# Substitutions in a minibinder against 3-hydroxyisobutyryl-CoA hydrolase

The target was a rosid 3-hydroxyisobutyryl-CoA hydrolase, possibly a single domain of the enzyme. The site comprised a short exposed strand, the surrounding helices and loops, and the N-terminal segment. The binder had 63 residues, with four strands and a helix.

Target sequence: MSYVFAMPEGQIGLFPDVGASYFLSRLPGYFGEYLGLTGARLDGKEMLACGLATHFVLSKDLLLLENALSEVASSDASTISRVISGFSSKISLKKESAYRRLETINKCFSRRTVEEILSMLENEAANGDNKWIIQAISSMKSASPTSLKIFLKLIREGRTKELKDCLIQDYTIACHMFRRTFNPDFIEGSRAKLFEKGQQPKWEPSKLELVRDDFVNQYFEKVDDADWEYLELPARSNLAKTWESKL

Starting binder: MDDDVDSILRKREFTFRNGGKTISVRVFYTDNHVIVLIKPDDHVLIFESKSPDILASILRYII

All structures and outcomes here were computed, and none was confirmed by experiment. Each round altered the reference, meaning the best design so far.

## Round 1: L37I, I38L, H43M and I46H

Introducing L37I, I38L, H43M and I46H was predicted to lower binding sharply. The variant could not be placed reliably on the target, so its contacts were unknown. In the reference, the binder's Ile46, in its fourth strand, paired its backbone with target Thr54 and His55 and rested against target Val57 and Ile84. A polar histidine may have suited that hydrophobic spot poorly, though the other substitutions could have contributed.

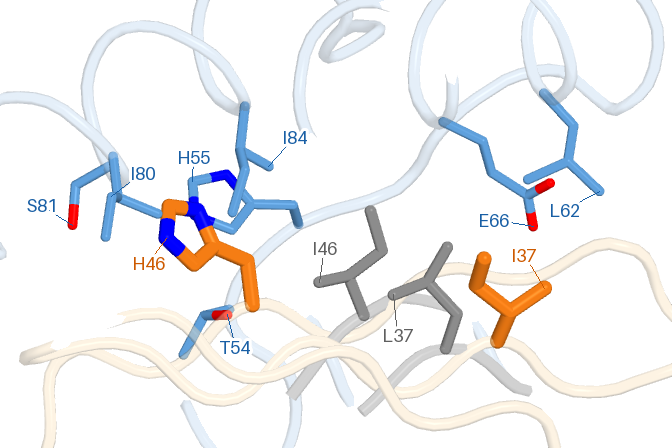
I46H and L37I, laid onto the earlier pose, near target Thr54, His55, Leu62 and Ile84, with old side chains gray, new ones orange and target residues blue. Only one of the repeated predictions is pictured each time, with dashes for its possible hydrogen bonds; the text goes by what most predictions agree on, which may be fewer bonds.

## Round 2: I46L and A56Y

For this binder, I46L with A56Y hindered predicted binding. The binder's Leu46 kept the backbone pairing but lost target Val57, while its Tyr56, on the helix, reached target Trp243 and Lys246. Leucine lacks the beta branching that favors strands, a possible cost that could not be separated from the tyrosine's effect.

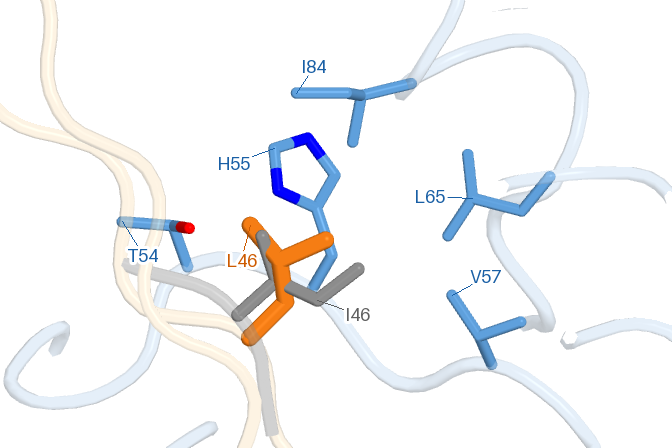
I46L beside target Thr54, His55, Val57 and Ile84.

## Round 3: S7K

With S7K in place, the binder appeared in the prediction to outbind the reference. This loop position gave up a hydrogen bond to the backbone of target Ser70 and formed a salt bridge with target Glu71. The long, positive side chain probably suited this acidic edge of the site. S7K was carried forward.

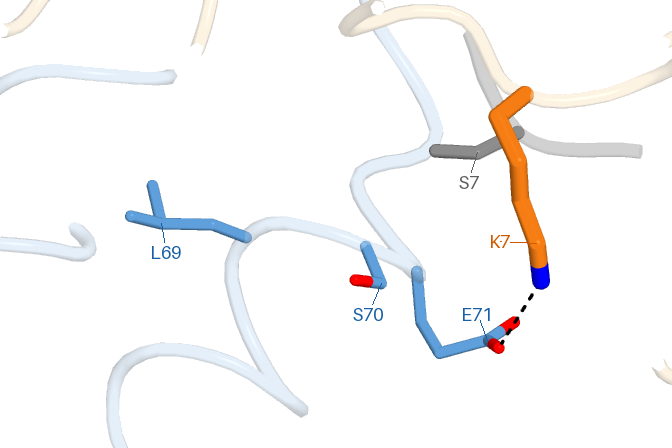
S7K beside target Leu69, Ser70 and Glu71.

## Round 4: H43T, I54V, A56R and Y61R

With H43T, I54V, A56R and Y61R in place, the binder underperformed the reference in modelled binding. On the binder's helix, Arg61 formed salt bridges with target Glu9 and Asp17 but lost the tyrosine's contacts with target Pro16, Ala20 and Phe23. Charge may have been a poor exchange for an aromatic ring in this largely nonpolar pocket. The binder's Thr43 also lost a hydrogen bond to target Ser59, so the cause remained uncertain.

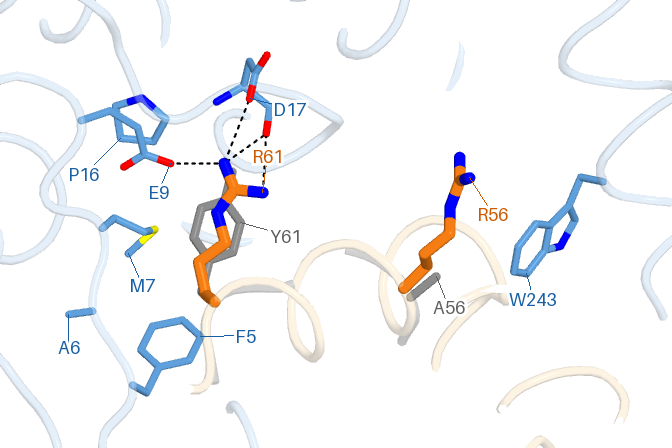
Y61R and A56R with target Phe5, Met7, Glu9, Asp17 and Trp243.

## Round 5: I8N and R26I

Predicted affinity decreased following I8N and R26I. The binder's Ile8 had lain along the target loop from Val72 to Ser75, whereas asparagine only grazed target Ala73, and the binder's Leu9 lost hydrophobic contacts too. On the binder's second strand, Ile26 could not keep the salt bridge to target Glu66. Either loss might have mattered.

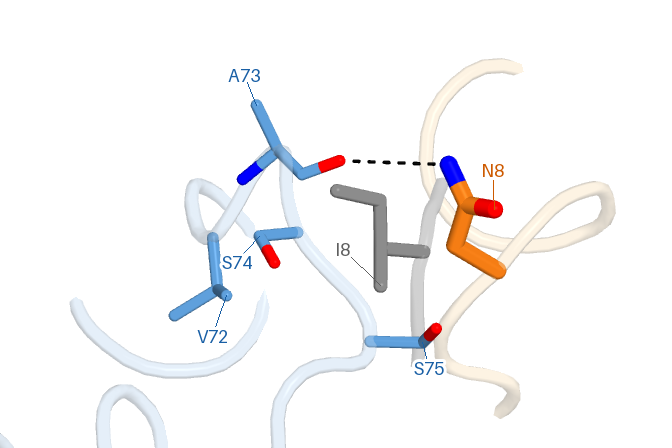
I8N beside target Val72, Ala73, Ser74 and Ser75.

## Round 6: P40R

Introducing P40R alone lowered predicted binding. The binder's loop proline had touched target Tyr3, and arginine added hydrogen bonds to target Ser2 and Tyr3. Farther away, however, the binder's Ile8 and Leu9 both lost target Val72. The local gains may have come at the expense of the fit elsewhere.

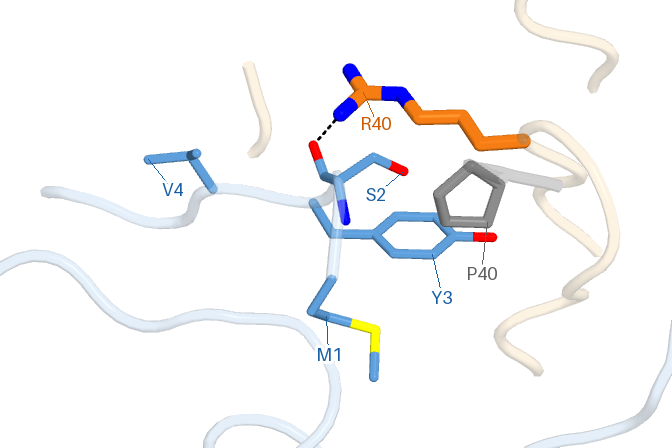
P40R beside target Met1, Ser2, Tyr3 and Val4.

## Round 7: K21R, P40R, I46V and I63V

For this binder, K21R, P40R, I46V and I63V together helped predicted binding. The binder's Val46 no longer reached target Val57 but preserved the strand pairing and beta branching. Its terminal Val63 extended contact from target Val4 to Tyr3 and Phe5, and its Arg21 hydrogen bonded to the target Tyr3 backbone.

The binder's Arg40 now lay against target Val4, with a backbone hydrogen bond to target Ser59. Since P40R had been unfavorable alone, its effect either depended on its companions or was outweighed by them. All four were carried forward.

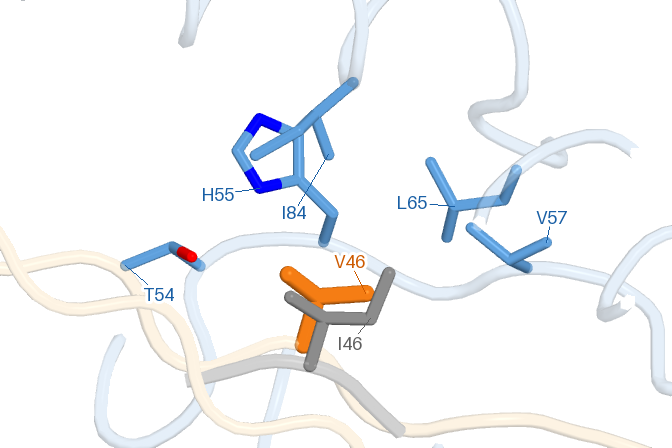
I46V beside target Thr54, His55, Val57 and Ile84.

## Round 8: N32K and E48Q

With N32K and E48Q in place, the binder appeared to outbind the reference in the model. At the end of the binder's fourth strand, Gln48 traded a hydrogen bond with target Ser81 for one with the target Ala77 backbone. An amide can donate to a carbonyl, which a charged glutamate cannot. Binder position 32 made no lasting contact with either side chain, although a charge effect remained possible. Both were carried forward.

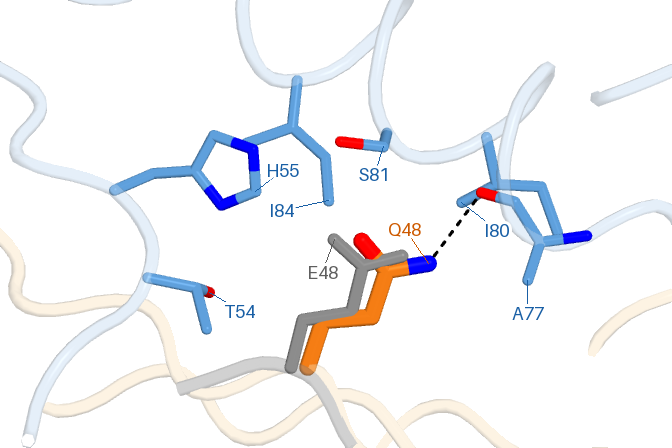
E48Q among target Thr54, Ala77, Ile80 and Ser81.

## Round 9: R21N

With R21N in place, the binder roughly matched the reference in predicted binding. Its Arg21, on the second strand, had touched target Met1, while asparagine held no persistent contact. That peripheral interaction seemed dispensable, and the reference was retained.

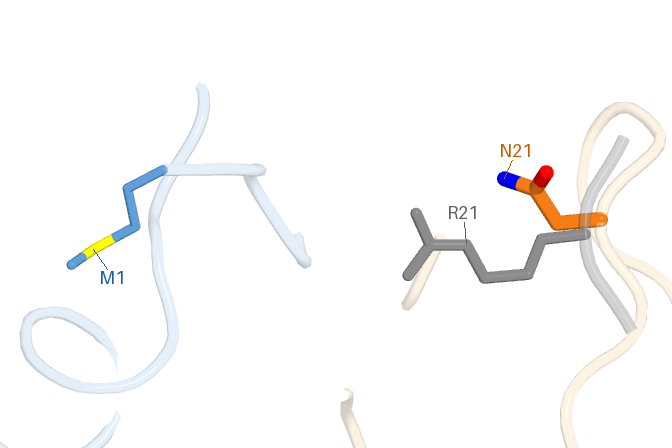
R21N near target Met1.

## Round 10: F28M and D53S

Computed affinity decreased following F28M and D53S. On the binder's second strand, Met28 met target Glu66 and Leu69 as phenylalanine had, and binder position 53 still only brushed target Leu163. The binder's Ile35 and Leu37, however, lost target Leu69 and Leu65, respectively. The rigid ring may have supported this hydrophobic cluster, but neither substitution was tested alone.

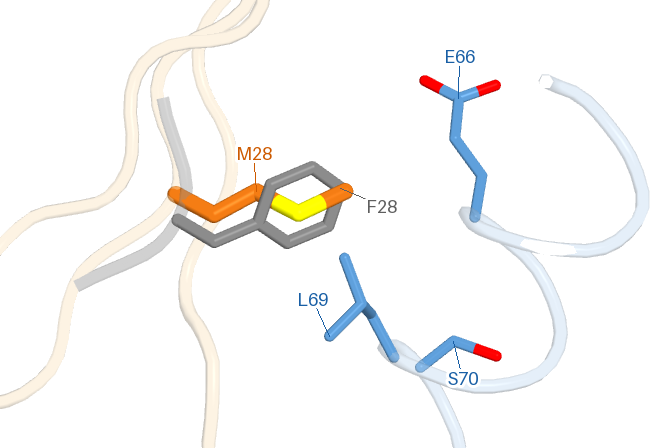
F28M beside target Glu66, Leu69 and Ser70.

## Round 11: F16L, F47W, P52M and I58W

Introducing F16L, F47W, P52M and I58W greatly lowered predicted binding. The binder's Phe47 had nestled against target Met47, Leu52 and Ala53, but tryptophan made only glancing contact. From the binder's helix, Trp58 reached target Met47, while neighboring helix residues lost target Tyr22 and Gly19. The bulky indoles may have overfilled a shared hydrophobic patch.

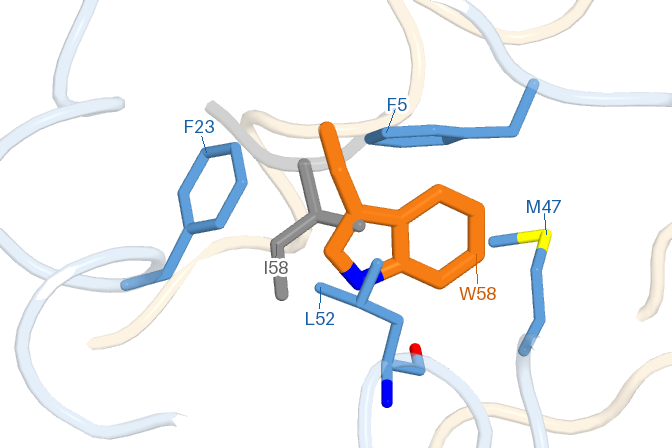
I58W among target Phe5, Phe23, Met47 and Leu52.

## Round 12: F14W and I58T

For this binder, F14W with I58T severely hindered predicted binding. On the binder's first strand, Trp14 kept target Trp243 and added Lys246. Its smaller, polar Thr58 kept target Phe23 but lost Leu52, and the salt bridge to target Glu71 also vanished. Together with round 11, this suggested that isoleucine fitted position 58 well, though neither round isolated it.

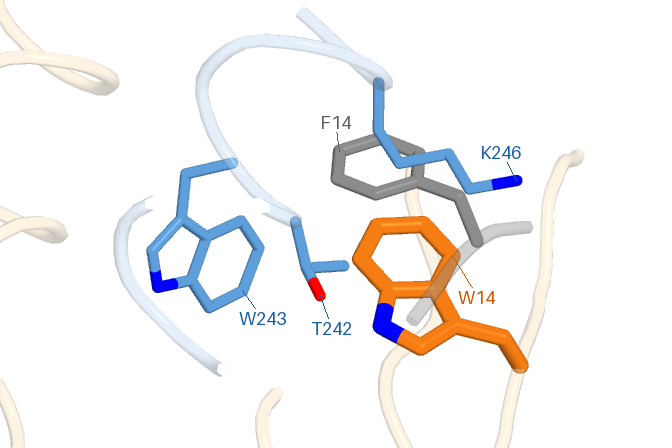
F14W beside target Thr242, Trp243 and Lys246.

## Round 13: F14V, F28M, D42T and P52L

With F14V, F28M, D42T and P52L in place, the binder appeared to fall far below the reference in predicted binding. The binder's Val14 no longer reached target Trp243, while its Met28 and Thr42 kept their partners. The pose shifted, and the loop at binder positions 7 and 8 lost target Glu71, Val72 and Ala73. Removing both aromatic rings may have unsettled the sheet's placement.

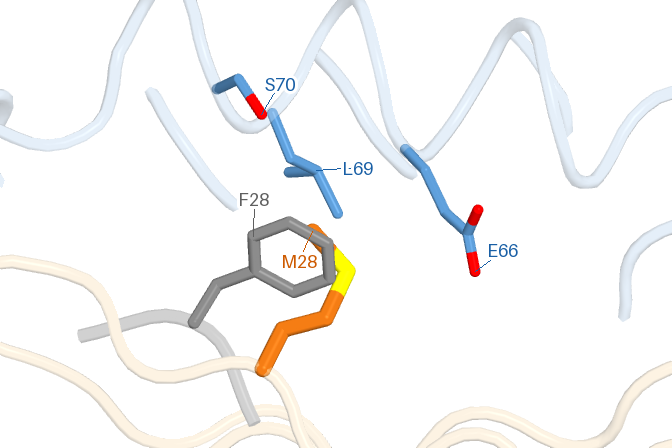
F28M beside target Glu66, Leu69 and Ser70.

## Round 14: R26I and R60Q

With R26I and R60Q in place, the binder about matched the reference in modelled binding and did not replace it. Its Ile26 still touched target Leu62 and Glu66, without the salt bridge. On its helix, Gln60 lay against target Val18, Leu239 and Ala240, where arginine had only skimmed Val18. Either the salt bridge mattered little, pointing to I8N in round 5, or the glutamine compensated.

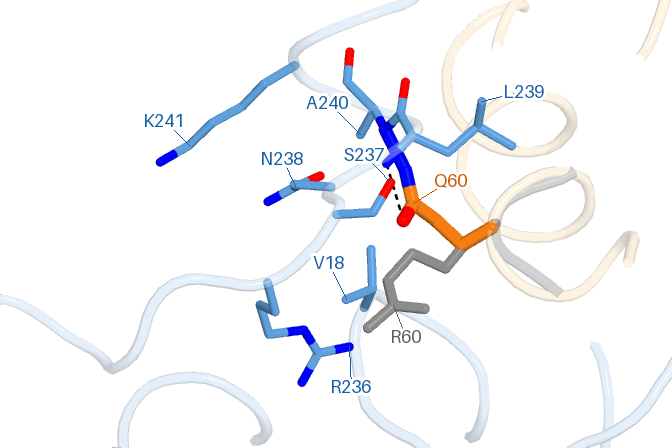
R60Q among target Val18, Leu239 and Ala240.

## Round 15: F16M, R21G, V46L and P52D

Predicted affinity decreased steeply following F16M, R21G, V46L and P52D. The binder's Leu46 kept the pairing and regained target Val57, so its contacts did not explain the drop. The binder's Gly21 lost target Met1, and the salt bridge to target Glu71 disappeared. Glycine in a strand and the loss of the helix proline might have altered the binder's own fold.

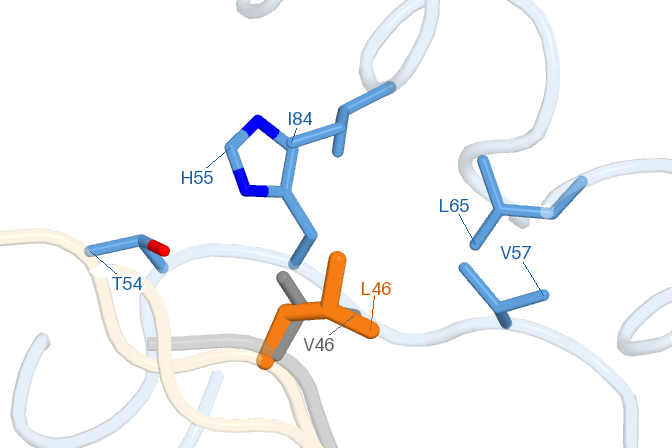
V46L beside target Thr54, His55, Val57 and Ile84.

## Round 16: E13A

Introducing E13A left predicted binding essentially intact. The binder's Glu13, on the first strand, had sat near the like-charged target Glu66, and alanine made no contact. Any repulsion was probably weak, and the reference stood.

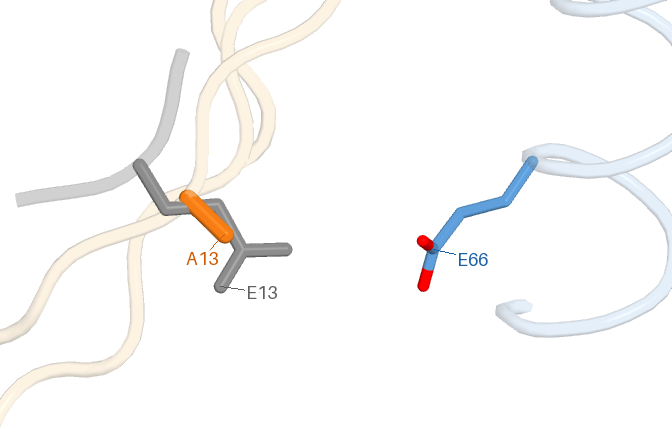
E13A near target Glu66.

## What the predictions favored

The best design came from round 8 and carried S7K, K21R, N32K, P40R, I46V, E48Q and I63V. Its predicted binding was far better than that of the start, with a confidently modelled interface.

Final binder: MDDDVDKILRKREFTFRNGGRTISVRVFYTDKHVIVLIKRDDHVLVFQSKSPDILASILRYIV

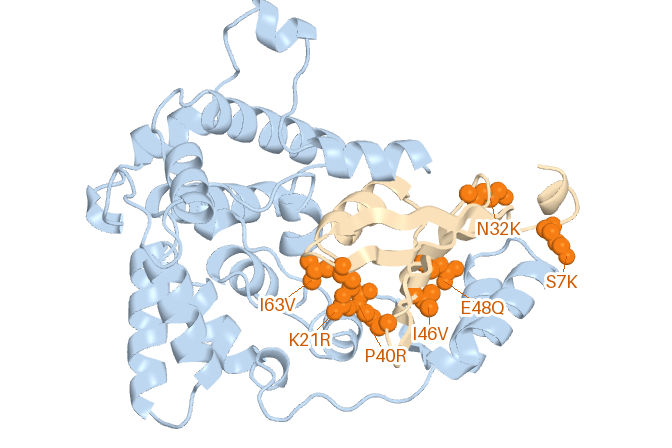
The final complex, with the target pale blue, the binder pale orange and side chains differing from the start as orange spheres.

The predictions favored a binder strand, through positions 44 and 46, paired with target Thr54 to Val57, with beta-branched valine or isoleucine at 46. Beside it, the binder's Phe47, Ile58 and Tyr61 covered the hydrophobic surface around target Phe23, Met47 and Leu52, and its Val63 paired with target Val4. The binder's Ile8, Leu9 and Phe28 held the region from target Leu69 to Ser75, while its Phe14 met target Trp243.

The clearest single gain was a positive side chain at binder position 7, facing target Glu71. An amide at 48 and valine at 63 were favored only as parts of combinations, and positions 13 and 21 tolerated the smaller side chains tested there alone. The predictions argued against histidine or leucine at 46, tryptophan at 47 or 58, polar replacements at 8 or 58, arginine at 61, and loss of phenylalanine at 14 or 28, although each of these was tried only alongside other substitutions.